Our target was a Restriction system protein Mrr-like N-terminal domain-containing protein from Alphaproteobacteria, possibly just one domain of it: MAENHRVATDLRNLFGSQAGSRRTLAEISRDLYKRSVLTNRQAARDGAFDLMWNYEARGYVENSPGPRGGAGWKLSTKGAVLVEQFHGPDGKE

The starting design was a minibinder of 63 residues: MSKEEERKRMVSVKYYFLGGGSARVLIKHAKKGKDPKDRKVARKVLEELSKENPEVKRQWEAQ

Folding the sequences together gives this model.
Amino acid sequence: MAENHRVATDLRNLFGSQAGSRRTLAEISRDLYKRSVLTNRQAARDGAFDLMWNYEARGYVENSPGPRGGAGWKLSTKGAVLVEQFHGPDGKE
Amino acid sequence: MSKEEERKRMVSVKYYFLGGGSARVLIKHAKKGKDPKDRKVARKVLEELSKENPEVKRQWEAQ
């Protein structure tokens, strides 16, 4: 329960609430660098990739590389449902 | 996962490494990933990178 709330918060902060919203590795890295204790750009990039790898494995994000193959992810339908469940206008409780 | 989806994930992972990522994250997922398909992707990328990068090869073979 607490883990799902944290996941929903991360997803909302990184992607918003709309399924299909896409972010690049660079964008995710920048967000993690700005908000976290990760004060090293390389560490932020490693952390972003590790986070997206884990969320992709759990079905919350989907691999969405750019036209030239650059790393990127988009919010899945499952991820958007989770975001709306905890951070939607009226919730689902 | 389809072969096309696997190829797209491999490209994404390789681009991360070419963009300055480290083999450490790839090795973590290849060894400790919970999804067999993700472990396979990580291993395949590490094998490809090892052909061109002696440091990746050394780190991967040490596992």

The site had two parts. On one side, the target's helices presented the aromatic rings of F49 and W53 among the charged R45, D46, D50 and E56. On the other, a stretch of strand and loop ran from N63 through P65, G69, G70 and A71 to W73. The binder's first helix spanned both parts, while its second and third met the helical side.

All the structures and binding effects here came from a model, and experiments might show something different. Each variant was compared with its parent, the best design up to that point.

We began with Y15→T in the binder's first helix, and predicted binding was stronger. The tyrosine had rested against the target's G69 and G70. Threonine kept the contact with G70, added A71 and formed a hydrogen bond to the backbone of G69. A glycine-rich loop offers mostly backbone, so a short polar side chain plausibly suited it better than a large ring. The swap was carried forward.

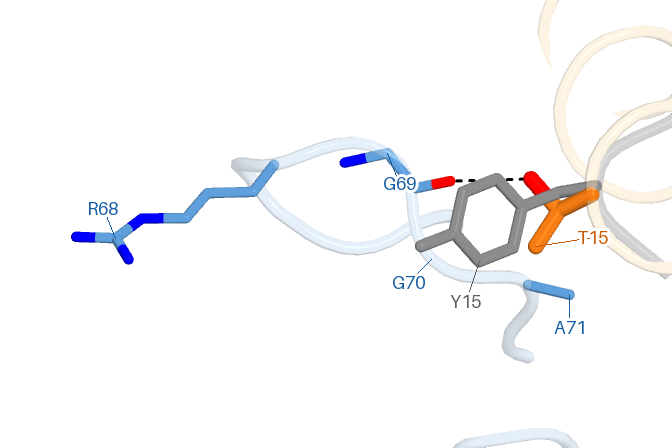
Y15→T beside target residues G69, G70 and A71, with the old side chain in gray, the new one in orange and the target's residues in blue. In every panel, a dashed line is a polar contact in that particular model; the text goes by what most predictions agree on, which may be fewer bonds.

R9→V, in the same helix, scored far below the parent. The arginine had lain against the target's W53 and E56 and formed a salt bridge with the latter. With valine, the binder could not be placed with confidence, so there were no new contacts to inspect. Leaving this position without a polar group may have been the problem. The parent kept its arginine.

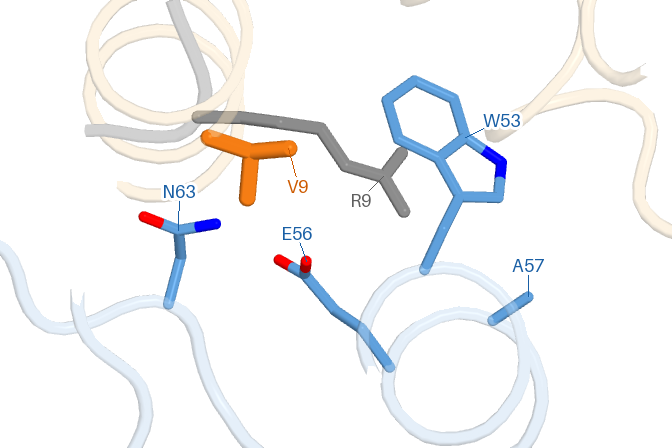
R9→V laid onto the parent's pose, with target residues W53, E56, A57 and N63.

S12→N, one helical turn along, was predicted to be beneficial. Serine had hydrogen-bonded to the target's N63 and touched A71. Asparagine did both, and it also reached P65 and W73 and bonded to the backbone of G72. Its amide can donate and accept hydrogen bonds at once, which probably let it link the strands at either end of the target's loop. This variant became the parent.

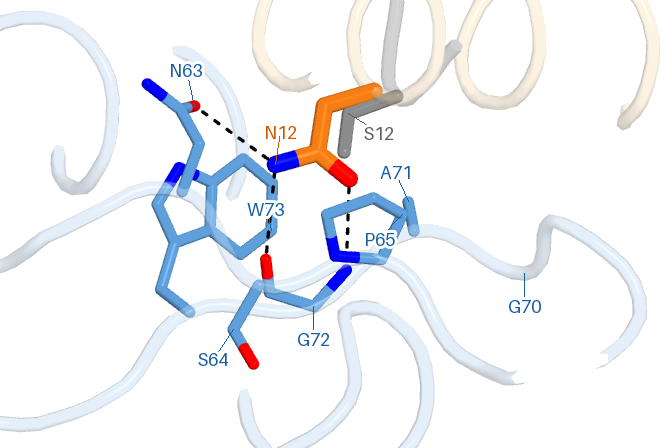
S12→N among target residues N63, P65, A71, G72 and W73.

Back at binder position 9, R9→T made predicted binding stronger. Arginine had contacted the target's W53, E56 and N63. Threonine gave up the salt bridge to E56, but stayed against W53 and hydrogen-bonded to N63. Threonine and valine have nearly the same shape, so their different outcomes suggested a role for the hydroxyl, although valine had been tried before the binder acquired N12. T9 was carried forward.

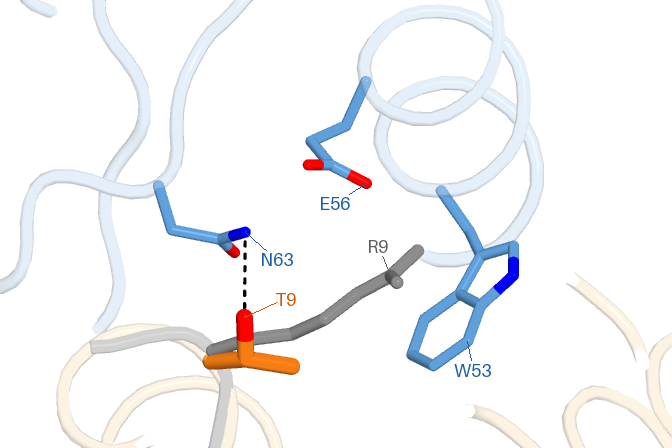
R9→T with target residues W53, E56 and N63.

The next swap, N12→S, was predicted to be strongly deleterious. It removed the amide that had bonded to the target's N63 and G72, and no reliable pose emerged. Serine had been workable earlier, when the binder still had R9. One reading was that, without the arginine's salt bridge, the interface depended more heavily on the asparagine. N12 stayed.

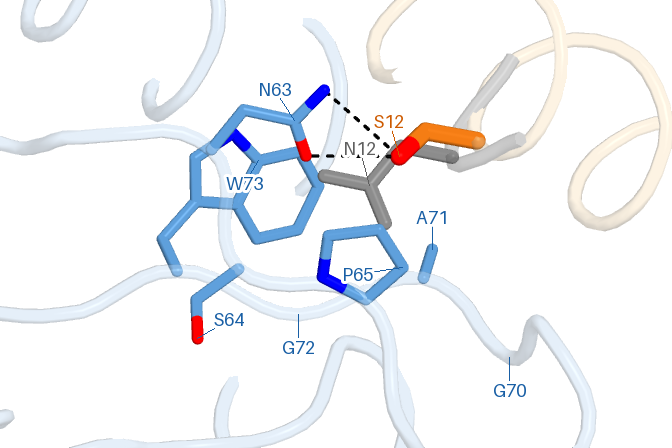
N12→S with target residues N63, P65, A71, G72 and W73.

With N12→E, predicted binding was much weaker, and the binder's placement was again uncertain. Glutamate is longer than asparagine, carries a negative charge and cannot donate a hydrogen bond from its side chain. Any of these could have made it a poor match for the space between the target's N63 and G72. The parent was unchanged.

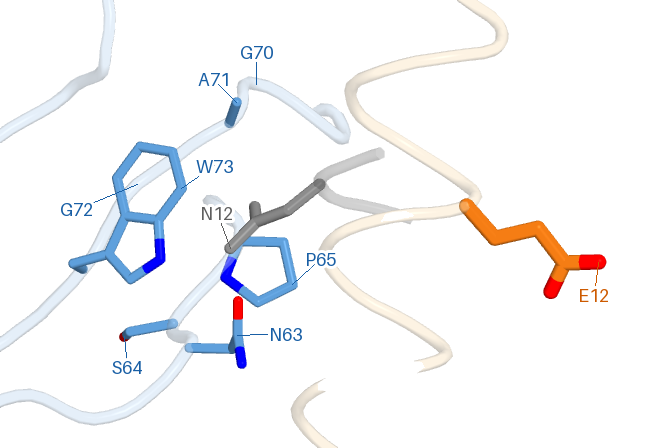
N12→E overlaid on the parent's pose, near target residues N63, P65, A71, G72 and W73.

A double variant paired V11→S in the first helix with A42→I in the third, and it scored above the parent. At binder position 11, valine had touched the target's P65 and G69, whereas serine touched only P65. At position 42, both alanine and isoleucine met the target's W53. Nearby, the binder's V13 gained contact with that tryptophan, its V41 lost it, and its L26 shifted to the target's F49. Isoleucine may have covered the ring more fully, and serine may have suited the edge of the loop, but neither swap was tested alone. Both were carried forward.

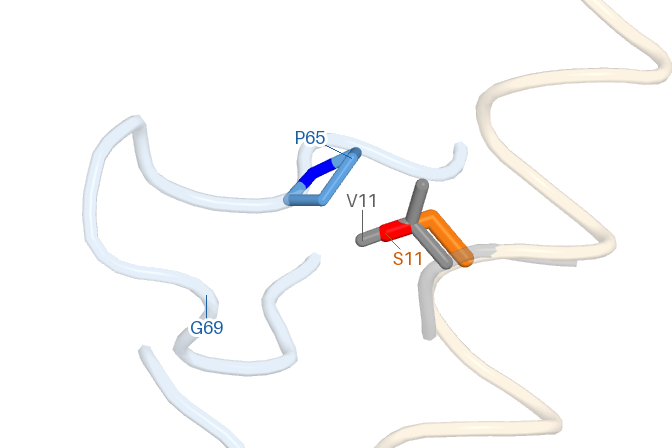
V11→S next to target residues P65 and G69.

On this new parent, T9→R made predicted binding much weaker. Arginine restored the salt bridge to the target's E56 and still touched W53 and N63. However, the target's N63 lost its hydrogen bonds to binder positions 9 and 12, along with its contact with the binder's K8. The long side chain seemed to gain one interaction at the expense of a small network. Threonine was retained.

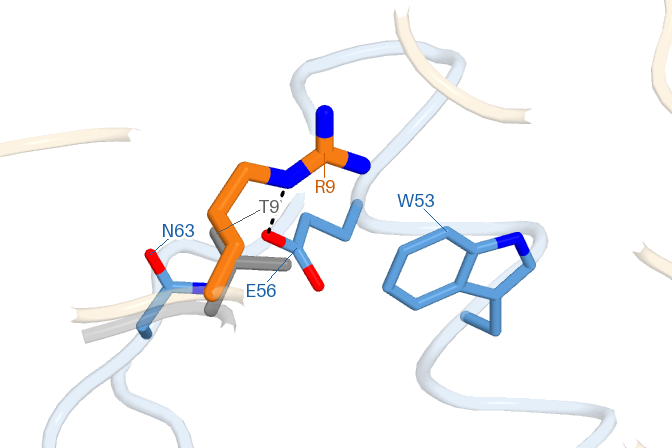
T9→R beside target residues W53, E56 and N63.

V13→S, in the first helix, scored far below the parent. Valine had sat against both F49 and W53 of the target, and the serine variant gave no trustworthy pose. Aromatic faces generally favor nonpolar neighbors, so a small hydroxyl-bearing side chain probably left that patch poorly covered. The swap was dropped.

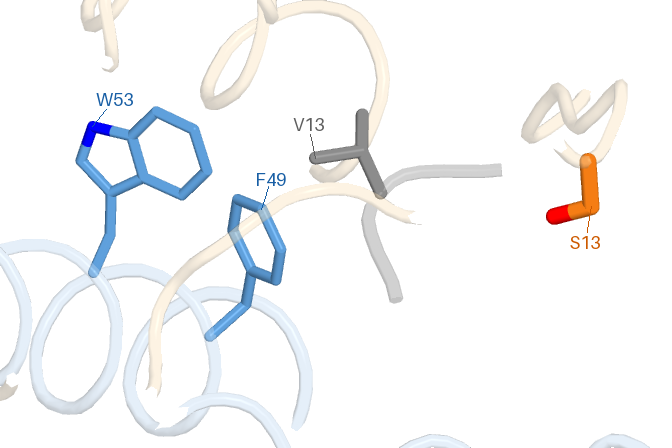
V13→S laid onto the parent's pose, with target residues F49 and W53.

K8→L, earlier in that helix, was predicted to be highly deleterious. Lysine had lain along the target's N63 and P65, while with leucine the complex could not be modelled confidently. No salt bridge to the target was at stake, and the contacts did not explain so large a loss. A branched, nonpolar side chain may have fitted less well than a flexible one with a charged tip. K8 remained.

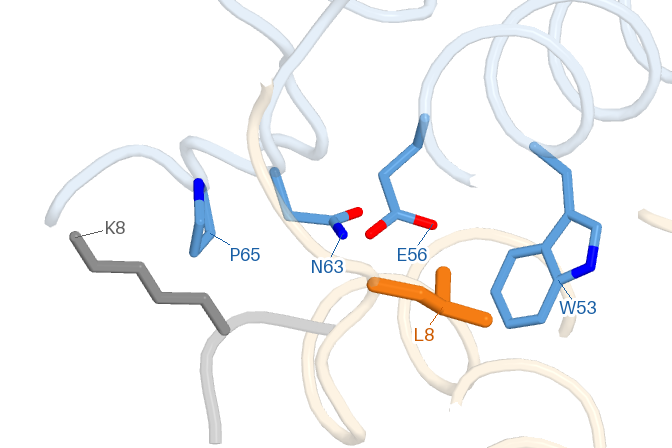
K8→L superimposed on the parent's pose, with target residues W53, E56, N63 and P65.

In the binder's second helix, H29→S left predicted binding far weaker. Histidine had done two jobs, hydrogen-bonding to the target's D50 and leaning on W53. The variant had no dependable pose, but serine was presumably too short to do both, and it had no ring to offer the tryptophan. The histidine was kept.

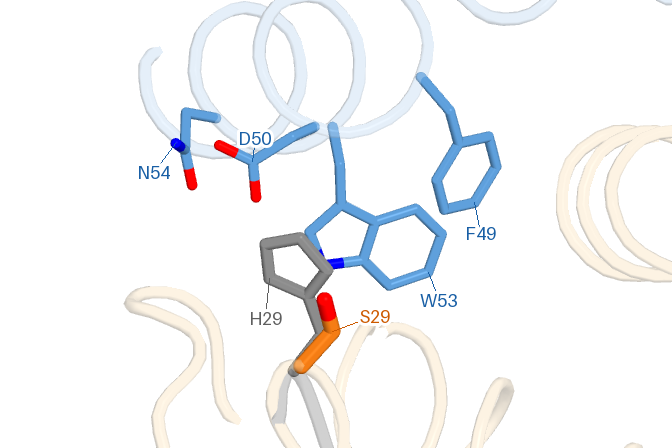
H29→S laid onto the parent's pose, near target residues F49, D50, W53 and N54.

Another double variant combined S22→Y, in the loop between the first two helices, with V25→N in the second helix. It scored below the parent. Serine had only grazed the target's D46, and tyrosine made fuller contact with both D46 and Q42. Meanwhile, asparagine exchanged valine's contacts with the target's D46 and F49 for a hydrogen bond to D50. Losing nonpolar contact with F49 may have outweighed the gains, though the two effects could not be separated. Neither swap was kept.

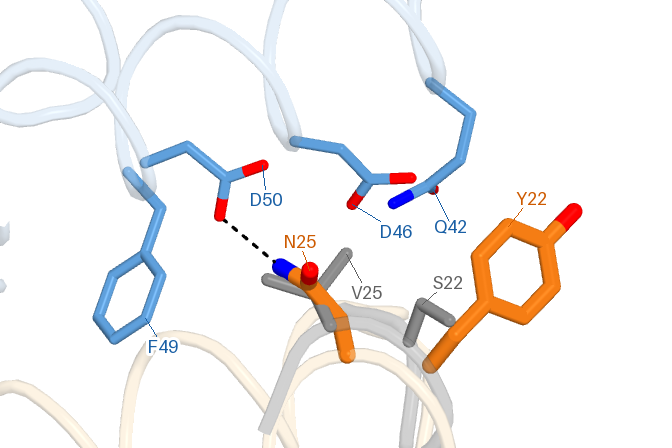
S22→Y and V25→N with target residues Q42, D46, F49 and D50.

T9→Q, back in the first helix, was predicted to be neutral. Like threonine, glutamine touched the target's W53 and N63, but its hydrogen bond went to E56 instead of N63. The binder's N12 lost some packing against that target asparagine, yet kept the hydrogen bond that had disappeared with T9→R. That difference may explain why glutamine was tolerated. The parent kept T9.

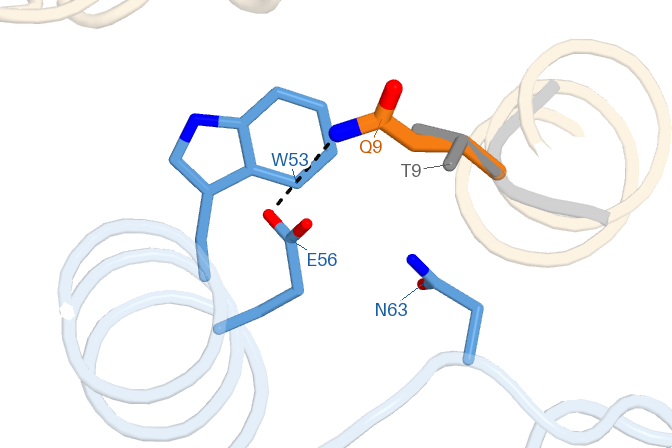
T9→Q near target residues W53, E56 and N63.

With Y16→S, late in the first helix, the design scored far below the parent. Tyrosine had contacted the target's L25, R45, D46 and F49, with a hydrogen bond to D46 and a backbone hydrogen bond involving R45. The serine variant could not be positioned reliably. Serine also has a hydroxyl, but without the ring it probably could neither fill the space nor reach the aspartate. Y16 stayed.

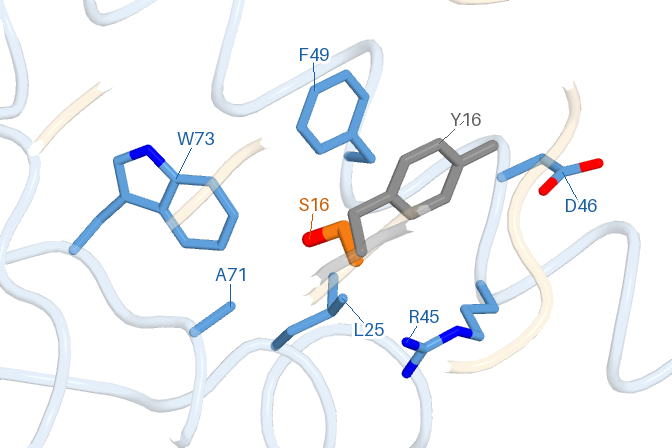
Y16→S overlaid on the parent's pose, among target residues L25, R45, D46 and F49.

At the end of that helix, G19→M left predicted binding about the same. Glycine had made only marginal contact with the target's R45. Methionine reached the target's L25 and made a backbone hydrogen bond with R45, but the binder's neighboring G20 lost its backbone bond to the target's Q42. The gains and the loss may have cancelled, and the swap was not carried forward.

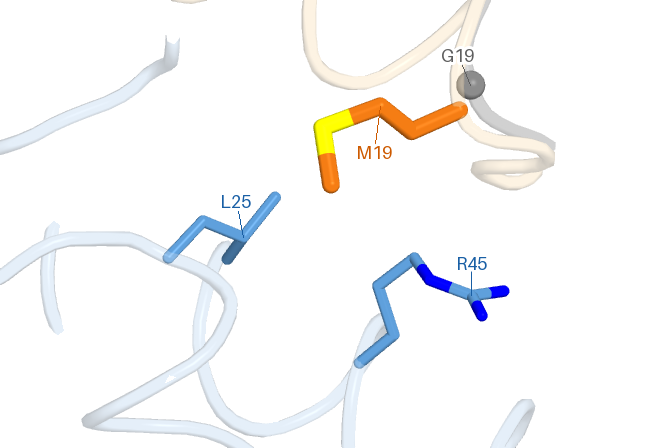
G19→M with target residues L25 and R45.

N12→S was then tried on the parent carrying S11 and I42, and predicted binding was much weaker. This time there was a pose to examine. Serine still touched the target's P65 and A71, but it lost W73 and the hydrogen bonds to N63 and G72. The effect spread along the binder's helix: K8 and T9 lost a contact and a hydrogen bond, respectively, with the target's N63, and S11 parted from the target's P65. The asparagine appeared to help seat its neighbors, and it was retained.

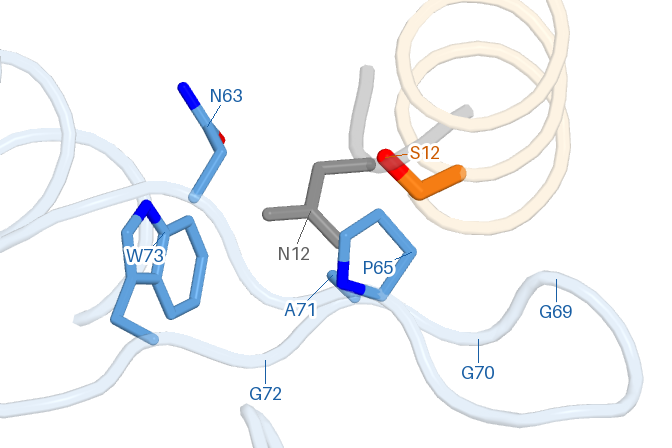
N12→S beside target residues N63, P65, A71, G72 and W73.

The best design overall carried R9→T, V11→S, S12→N, Y15→T and A42→I. It scored far above the start, with a confidently predicted interface, and this was its sequence: MSKEEERKTMSNVKTYFLGGGSARVLIKHAKKGKDPKDRKVIRKVLEELSKENPEVKRQWEAQ

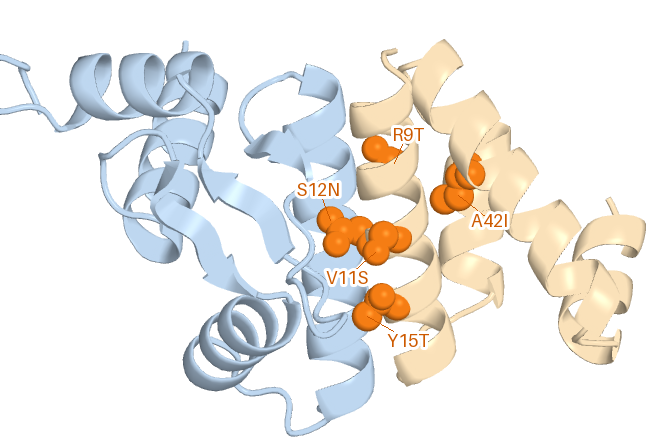
The whole final complex, with the target in pale blue, the binder in pale orange and the side chains that differ from the start as orange spheres.

So what did this target want from a binder? Along its strands and loop, the predictions favored compact polar side chains. These were asparagine at binder position 12, linking the target's N63 and G72; threonine at 15, bonding to the backbone of the target's G69; and threonine at 9, where glutamine did about as well.

Against the target's helices, the predictions favored nonpolar contact with F49 and W53, with hydrogen bonds to the nearby aspartates. The binder's V13 supplied the first, and its Y16 and H29 each combined a ring with a polar group. Serine at binder position 11 and isoleucine at 42 were favored as a pair, lysine was preferred to leucine at 8, and position 19 had room for methionine without a gain.

The predictions argued against serine at binder positions 12, 13, 16 and 29, glutamate at 12, valine or arginine at 9, and the pairing of tyrosine at 22 with asparagine at 25. Even an added salt bridge was disfavored when it came with the loss of the hydrogen bonds to the target's N63.